# Nanobody side chains against a Streptomyces HEAT repeat protein

The target is a HEAT repeat domain-containing protein from Streptomyces.

Target sequence: MGWTYGLIASDPAVRGVALVRLADAERNTRDALDRYNRTWRRRYSLRRKAAHRNYEEIRKHSLPDVLWDRPAGPDIVAWPGLPYALLFLEWEARYPQEWTRHAKAWGTKQGLIRDVAVAHHDETVRAKLADLIEIVVQRPYRCKDREYVRAARAVDGDDLRTRLQTAARSDNPWARRHAGYILWLLDRPEVPNTRHVWRTWLAAASGE

Starting nanobody, numbered sequentially along the chain: EVQLVESGGGLVQAGGSLRLSCVASGISLVGNQLAWYRQPPGNERDWVATIYLTLPDYADSVKGRFTVSRDNAKNTLYLQMNSLEPEDTATYYCWDDRHAIWGQGTLVTVSS

Structure prediction before any mutation:
């Protein structure tokens, strides 16, 4: 799965190669599934078992398919697939149009953020989550971006707050709005992140 | 004042080992996608290794011989090069993909 790091590369030519590899992996997974499905009428279990093993092996080399294997709860911390989960989220964060065109997995985005946010991570993963939050606050709202409040609460600390304070003072009006809201919520852990709370906050901020 | 500075290059006999370092100043490398490239004399810059979080990947020509790693506390990327061959002779560059910056390079010469 080394080609997956190319999806977030700054060089668009490198991303283009990775997107071709993604399409190949998706095609290979579809073909393996089709071969497995064609064995449903076969009574000889050896052929069907072999086709199923082949499908499961090929699927592990495709995104988001490999991410379906993620463990629940704190076991995600030691999961070998965690870097691919964070890469998938970073791909949406940095290149949202390419992600939407080639992956468009809003439920997976939501589920990954929620599952990652419930665990206690080391400094490296905490810094990565802070990176993603910092990117996402710089842009107009995209579907499921609200889930990053969960990540922000999970990795709250001096590093995240410094990044958000910088964004809240920047020239970017999206960053000011989104980072300002997250900072306000971090001071108020009992307040749920709802559409009503957002609208109330936004109205009060513009009256200040 | 953002820069990457490679060190640890030099002359080594075939079969030897070297450890390259890349120290960042003015930026944090933590969580970044980082890479090593090399430019053999008279040739184009070739990819050697990449690391994303704990996930390394290597060019086939160096797999099993080279190890990429990072030390977040020292803001440093490493390349451990073992079983060096004359074909490994090149200027080695580090790359921080997040900031789109190169180091200045460190020359590795492997003699037969």
């Amino acid at each position: 799965m080394g080609w997956t790091y190319g999806l977030i590369a700054s060089d668009p030519a490198v991303r283009g190669v990775a997107l071709v590899r993604l399409a190949d992996a998706e095609r290979n997974t579809r073909d393996a599934l089709d071969r497995y499905n064609r064995t449903w009428r076969r009574r000889y279990s050896l052929r069907r078992k072999a086709a199923h093993r082949n499908y499961e092996e090929i699927r592990k080399h495709s995104l988001p398919d490999v991410l379906w294997d993620r463990p629940a709860g704190p076991d995600i911390v030691a999961w070998p697939g965690l870097p691919y989960a964070l890469l998938f989220l970073e791909w949406e964060a940095r290149y949202p149009q390419e992600w939407t065109r080639h992956a468009k997995a809003w439920g997976t985005k939501q589920g990954l953020i929620r599952d990652v946010a419930v665990a206690h991570h080391d400094e490296t993963v905490r810094a990565k989550l802070a990176d993603l939050i910092e990117i996402v606050v710089q842009r107009p709202y995209r579907c499921k971006d609200r889930e990053y409040v969960r990540a922000a609460r999970a990795v709250d600390g001096d590093d995240l707050r410094t990044r958000l304070q910088t964004a809240a003072r920047s020239d970017n009006p999206w960053a000011r709005r989104h980072a300002g809201y997250i900072l306000w919520l971090l001071d108020r852990p009992e307040v749920p992140n709802t559409r009503h709370v957002w609208r109330t906050w936004l109205a009060a901020a513009s009256g200040e | 004042e953002v820069q990457l500075v490679e060190s640890g290059g030099g002359l080594v006999q075939a079969g030897g080992s070297l450890r390259l370092s890349c120290v960042a100043s003015g930026i944090s490398l933590v969580g970044n996608q980082l890479a090593w490239y090399r430019q053999p004399p008279g040739n184009e810059r070739d990819w050697v290794a990449t690391i994303y979080l704990t996930l390394p990947d290597y060019a086939d020509s160096v797999k099993g011989r080279f190890t990429v790693s990072r030390d977040n506390a020292k803001n440093t990327l490493y390349l451990q090069m073992n079983s060096l061959e004359p074909e490994d002779t090149a200027t080695y560059y580090c790359w921080d993909d997040r900031h789109a910056i190169w180091g200045q390079g460190t020359l590795v010469t492997v003699s037969s």

All structures and outcomes here are computed rather than measured, with binding judged by how a model scores each predicted interface.

## Loops facing target Pro83, Ser10 and Asp131

Problem: How does the nanobody mutant Asn32→Ser/Leu55→Phe compare with the start?

Solution: It is predicted to weaken binding and is dropped. In CDR2, Leu55 rests against target Pro83 and Tyr84, whereas Phe keeps only Pro83. Binder Thr50 also loses target Tyr5, and CDR1 position 32 gives up a marginal contact with target Asp131.

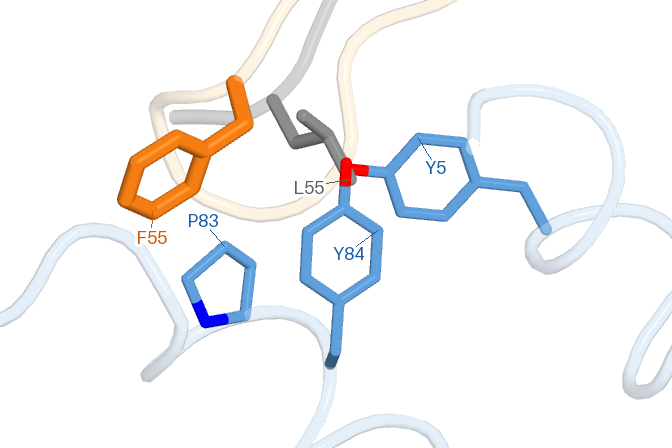
Leu55→Phe beside target Tyr5, Pro83 and Tyr84, with the old side chain gray, the new one orange and target residues blue. Only one of the repeated predictions is pictured each time, with dashes for its possible hydrogen bonds; a bond that most other predictions lack is treated as absent in the text.

Problem: What does Asn32→Lys/Arg98→Tyr do?

Solution: The mutant is far less likely to bind, by the model, which cannot place it reliably. Arg98 in CDR3 forms salt bridges with target Asp131 and Glu134. Neutral Tyr cannot, although Lys32 may share the blame.

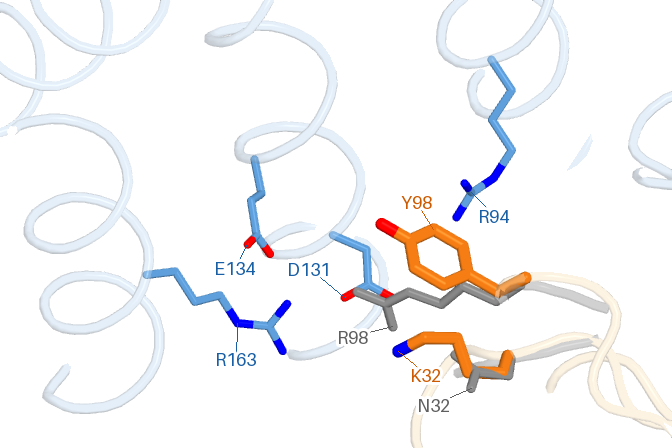
Arg98→Tyr/Asn32→Lys overlaid on the earlier pose, near target Arg94, Asp131, Glu134 and Arg163.

Problem: How does Ser28→Thr/Asp97→Asn fare?

Solution: It is inferior by the score. CDR1 position 28 has no lasting target contact either way. In CDR3, Asn97 keeps Asp's hydrogen bonds to target Ser10 and adds one to the Ile8 backbone, so the contacts do not readily explain the loss.

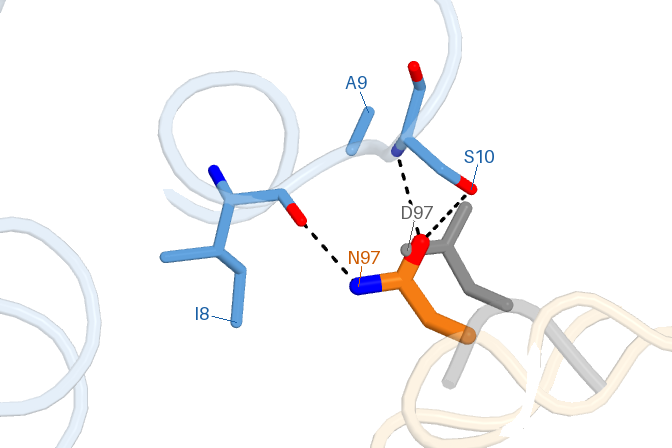
Asp97→Asn beside target Ile8, Ala9 and Ser10.

Problem: What follows from Thr50→Asp/Arg98→Trp?

Solution: These replacements are predicted to be severely damaging, and the pose becomes uncertain. Asp puts a charge where CDR2's Thr50 lay against target Tyr5, while Trp removes the charge that paired with target Asp131. Either could matter.

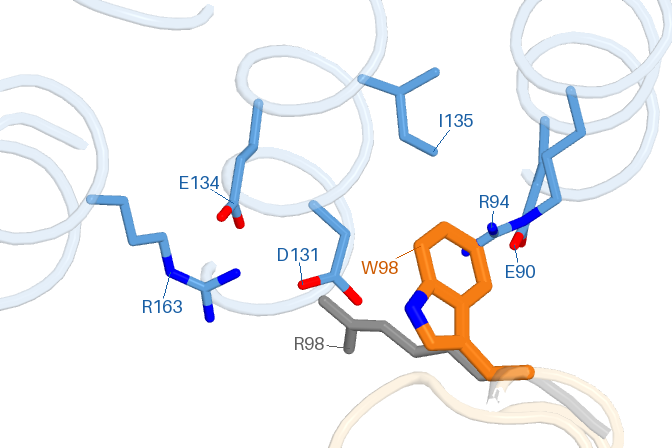
Arg98→Trp overlaid on the earlier pose, near target Arg94, Asp131, Glu134 and Arg163.

Problem: How does Leu53→Tyr/Arg98→Lys compare?

Solution: It is predicted to impair binding greatly, so the start remains the running best. In CDR2, Leu53 nestles among target Pro83, Leu86 and Lys128. Tyr touches Pro83 and Thr124 instead, perhaps because its ring fits poorly, and binder Tyr52 loses its hydrogen bond to the target's Leu86 backbone. Lys98 pairs with target Asp131 but not Glu134.

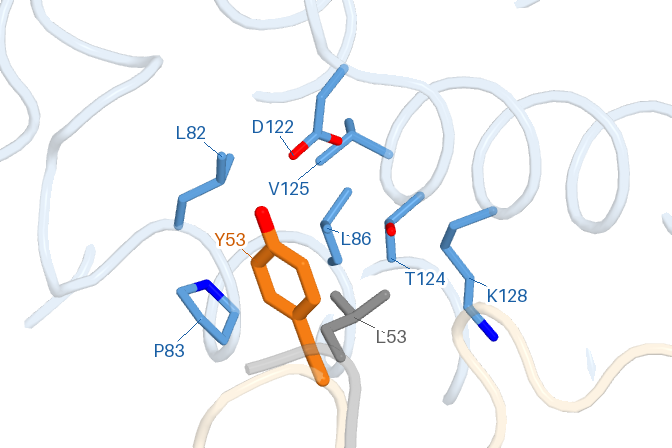
Leu53→Tyr among target Pro83, Leu86, Thr124 and Lys128.

## CDR1 and the target helix around Ala127

Problem: What is the effect of Gly31→Ser/Thr54→Ser?

Solution: This mutant is predicted to strengthen binding and becomes the running best. Ser31 keeps Gly's backbone hydrogen bond to target Lys128, packs against Ala127 and Lys128, and hydrogen-bonds to Asp131. CDR2 position 54 only grazes target Pro83, before and after. Ser31 is thus the likelier contributor, and the gain comes despite binder Tyr52 losing target Leu86.

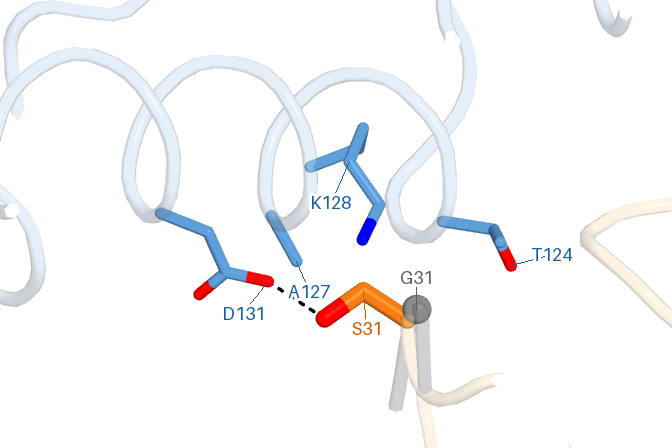
Gly31→Ser beside target Thr124, Ala127, Lys128 and Asp131.

Problem: With those serines in place, what does Val30→Ile/Ala100→Glu do?

Solution: The model rates it more likely to bind, and both replacements carry forward. In the running best, Val30 touches only target Thr124, while the longer Ile spans Glu123, Thr124 and Ala127. In CDR3, Glu100 reaches target Ser10, where Ala had no stable contact. Either added contact could help.

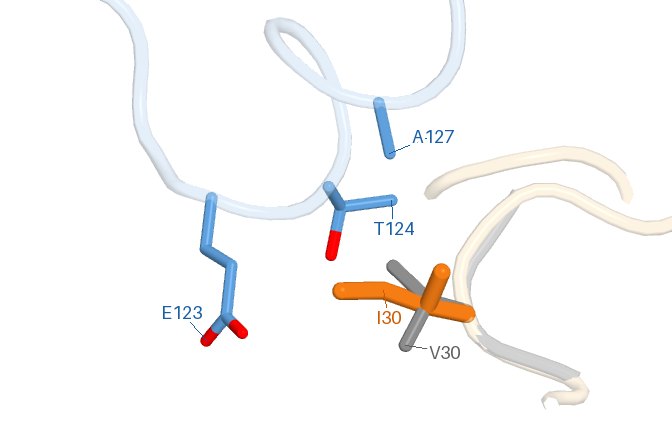
Val30→Ile beside target Glu123, Thr124 and Ala127.

## The CDR2 surface and its flanking loops

Problem: How does Thr50→Arg/Tyr52→Phe fare?

Solution: It is far inferior by the score, with no dependable pose. Tyr52 packs against target Ile8, Leu87 and Lys128 and hydrogen-bonds to Glu90 and the Leu87 backbone. Phe keeps the ring but lacks the hydroxyl for such bonding. Arg50 also brings bulk and charge next to target Tyr5.

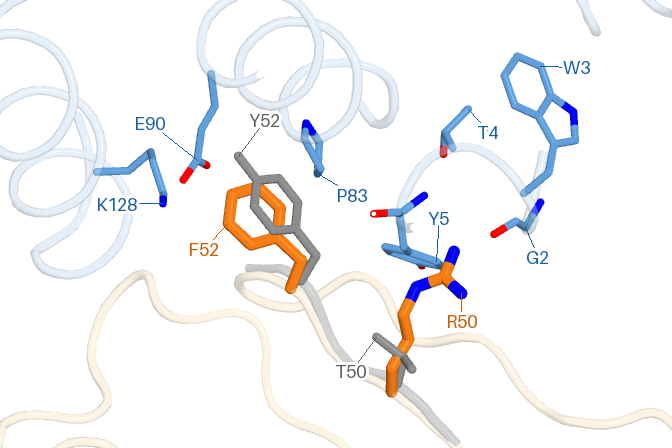
Tyr52→Phe/Thr50→Arg overlaid on the earlier pose, near target Tyr5, Pro83, Glu90 and Lys128.

Problem: What happens with Leu53→Phe/Asp57→Ser?

Solution: Binding is predicted to weaken sharply. Phe53 retains Leu's partners and adds target Thr124 and Val125, while Ser57 touches target Gly2 and Tyr5 as Asp did. The contacts leave this unexplained, though both aromatic residues tried at 53 appear in poor mutants.

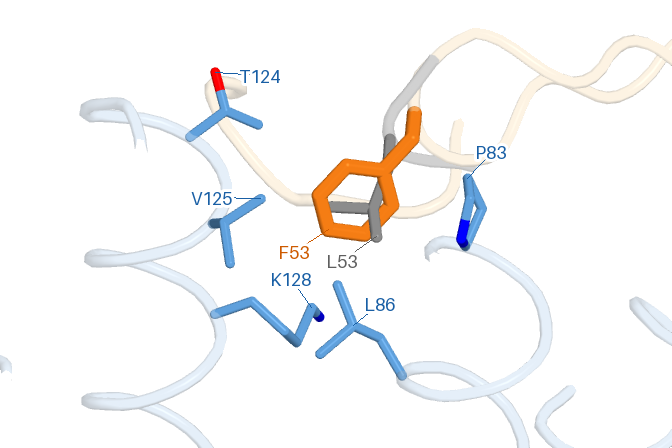
Leu53→Phe among target Pro83, Leu86, Thr124, Val125 and Lys128.

Problem: What does Ile30→Ser/Asp97→Tyr do?

Solution: The pair is predicted to be highly damaging, and the model finds no convincing placement. Ser has less surface than Ile to lay along the target helix. Bulky Tyr is unlikely to reproduce Asp97's hydrogen bonding to target Ser10.

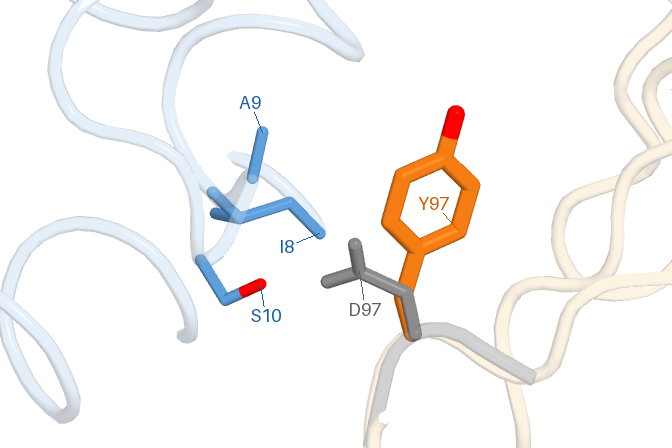
Asp97→Tyr beside target Ile8, Ala9 and Ser10.

Problem: How does Ser31→Arg/Tyr52→Ile compare?

Solution: By the model, it is much less likely to bind, and its position on the target is unresolved. Ile cannot replace Tyr52's hydrogen bond to target Glu90. Arg31 may crowd the spot beside target Lys128 that Ser fits.

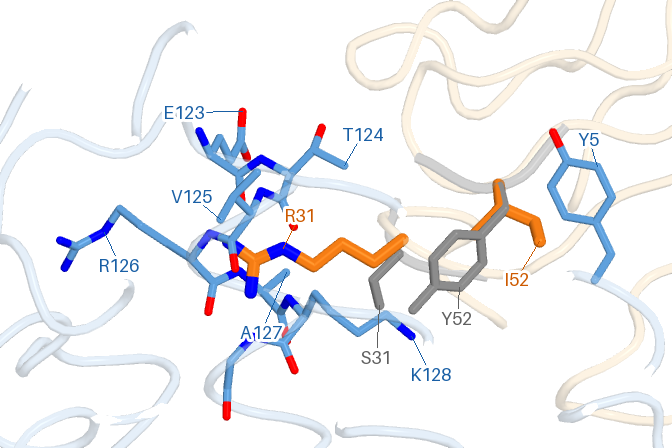
Tyr52→Ile/Ser31→Arg overlaid on the earlier pose, near target Tyr5, Thr124, Ala127 and Lys128.

Problem: What comes of Ser31→Val/Tyr52→Arg?

Solution: It is predicted to impair binding severely. The nanobody docks differently, with Val31 against target Leu33, Tyr36 and Tyr55. Arg52 lies by target Trp68 and the like-charged Arg70, forming a salt bridge with Asp115. These contacts apparently do not compensate for those left behind.

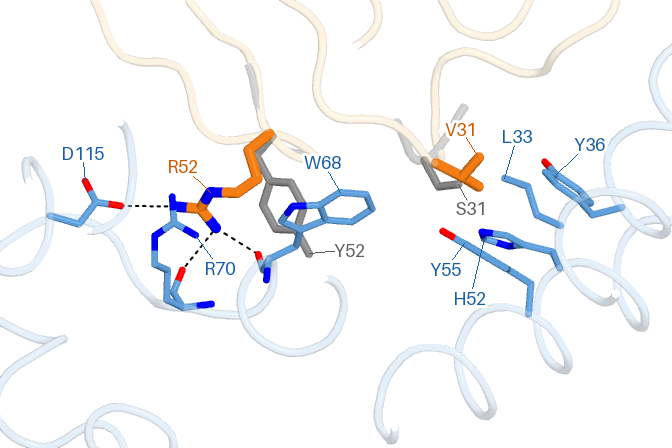
Tyr52→Arg/Ser31→Val with the earlier binder overlaid on the new pose, near target Leu33, Tyr36, Tyr55, Trp68, Arg70 and Asp115.

Problem: What is the effect of Leu55→Tyr/Glu100→Asp?

Solution: The score puts it far below the running best, which is still the Val30→Ile/Ala100→Glu mutant. Like Phe, Tyr55 loses target Tyr84. Nearby, binder Thr50, Leu53 and Asp57 lose target Tyr5, Pro83 and Gly2 respectively, suggesting that a ring here unsettles CDR2. The shorter Asp100 no longer holds target Ser10.

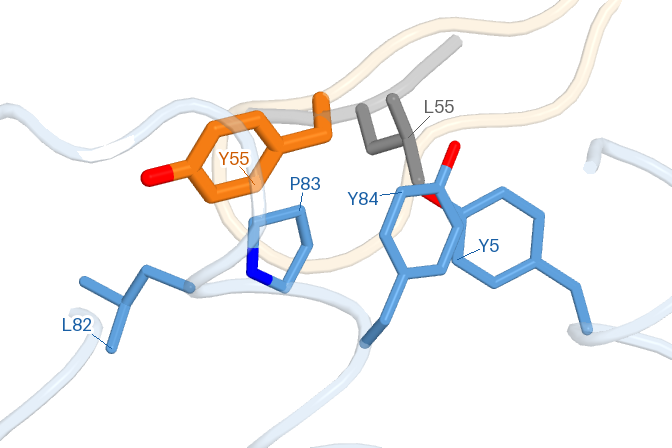
Leu55→Tyr beside target Tyr5, Pro83 and Tyr84.

## CDR1 and CDR3 across the target's N-terminus and Asp131 helix

Problem: How does Gln33→Leu/Arg98→Lys fare?

Solution: It is predicted to improve binding and becomes the running best. In CDR1, Leu33 trades Gln's hydrogen bond to the target's Tyr5 backbone for packing across Tyr5, Ile8 and Ala9, a largely nonpolar patch. Lys98 keeps the salt bridge to target Asp131 and is no longer near the like-charged Arg94, though Arg163 remains close. Both changes may contribute. Lys98's presence here also suggests that Tyr53 was the main trouble in their earlier pairing.

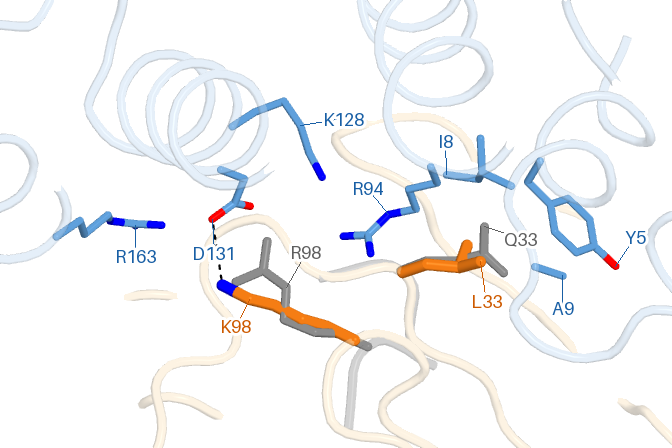
Arg98→Lys/Gln33→Leu near target Tyr5, Ile8, Ala9, Arg94, Asp131 and Arg163.

Problem: What does Asp97→Asn/Glu100→Lys do?

Solution: The mutant is less likely to bind, by the model. Asn97 again preserves the hydrogen bonds to target Ser10, and Lys100 touches Ser10 as Glu did. The contacts offer no clear cause, but both Asn97 mutants fall short, hinting that the negative charge matters.

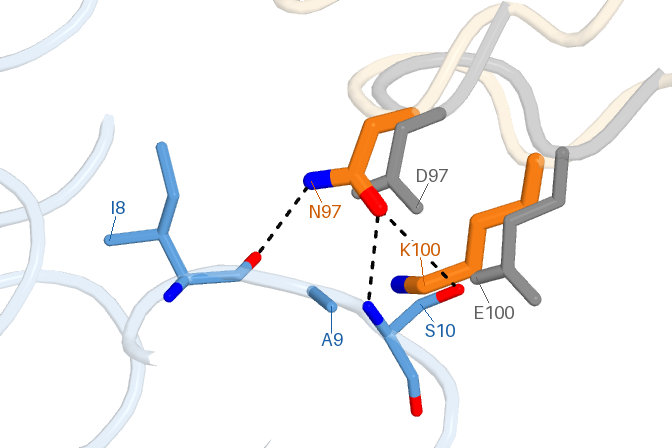
Asp97→Asn/Glu100→Lys beside target Ile8, Ala9 and Ser10.

Problem: How does Ile30→Asn/Ser54→Ala compare?

Solution: It is inferior by the score. Asn30 hydrogen-bonds to target Thr124 and the Glu123 backbone but gives up packing on Glu123 and Ala127. Ala54 loses a faint contact with target Pro83. Nonpolar coverage at 30 may be worth more than new hydrogen bonds.

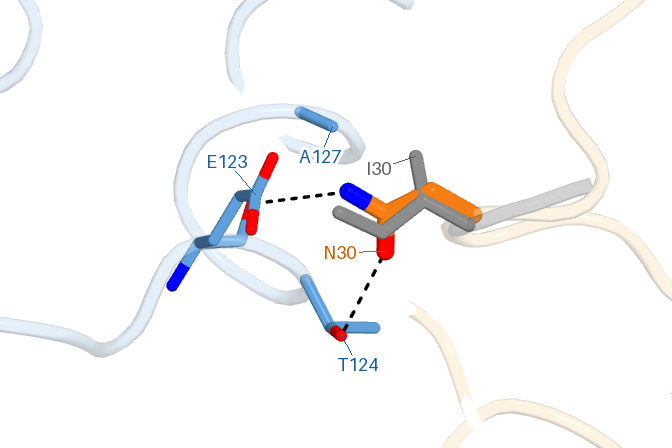
Ile30→Asn beside target Glu123, Thr124 and Ala127.

Problem: What follows from Ser31→Ile/Leu55→Tyr?

Solution: It is predicted to weaken binding greatly and is dropped. Ile31 touches target Asp131 but cannot supply Ser's hydrogen bond. Tyr55 again loses target Tyr84, this time gaining Tyr5. Binder Trp47 loses that same Tyr5, and binder Tyr52 loses its bond to the target's Leu87 backbone, suggesting a wider disturbance.

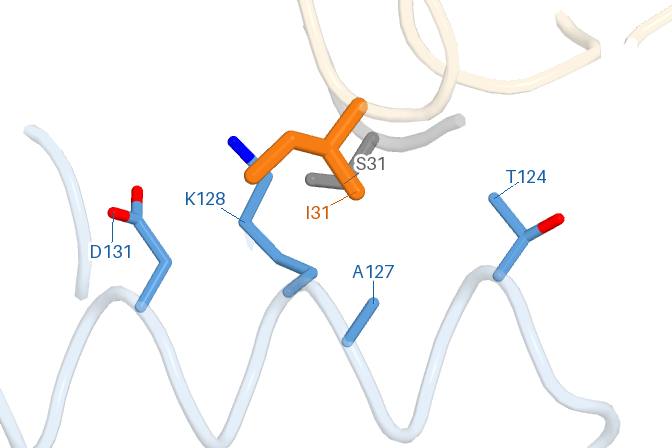
Ser31→Ile beside target Thr124, Ala127, Lys128 and Asp131.

## What this target wants

The overall best carries Val30→Ile/Gly31→Ser/Gln33→Leu/Thr54→Ser/Arg98→Lys/Ala100→Glu. It has a confidently modelled interface and is far more likely to bind than the start, by the model.

Final sequence: EVQLVESGGGLVQAGGSLRLSCVASGISLISNLLAWYRQPPGNERDWVATIYLSLPDYADSVKGRFTVSRDNAKNTLYLQMNSLEPEDTATYYCWDDKHEIWGQGTLVTVSS

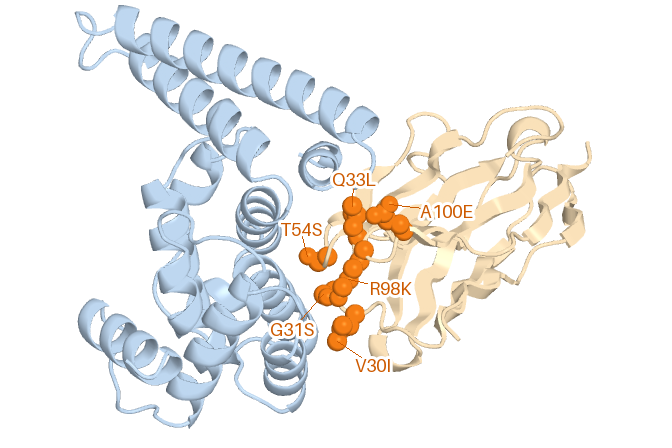
The whole final complex, with the target pale blue, the binder pale orange and side chains that differ from the start as orange spheres.

Every mutant paired its replacements, so preferences at single positions are inferences. In CDR1, the predictions favor Ile30 along the target helix, a small hydrogen-bonding Ser31 facing target Asp131, and Leu33 on the nonpolar patch at target Tyr5, Ile8 and Ala9.

In CDR2, they favor Tyr52, whose ring packs while its hydroxyl can reach target Glu90, with leucines at 53 and 55 around target Pro83. Thr50, Asp57 and framework Trp47 cover target Tyr5, and framework Asn72 hydrogen-bonds to target Thr124. In CDR3, they favor Asp97 and Glu100 at target Ser10, and a positive residue at 98 for target Asp131.

The predictions argue against aromatic rings at 53, 55, 97 or 98, charge at 50, polar residues at 30, anything bulkier than Ser at 31, and replacing Tyr52 or Asp97.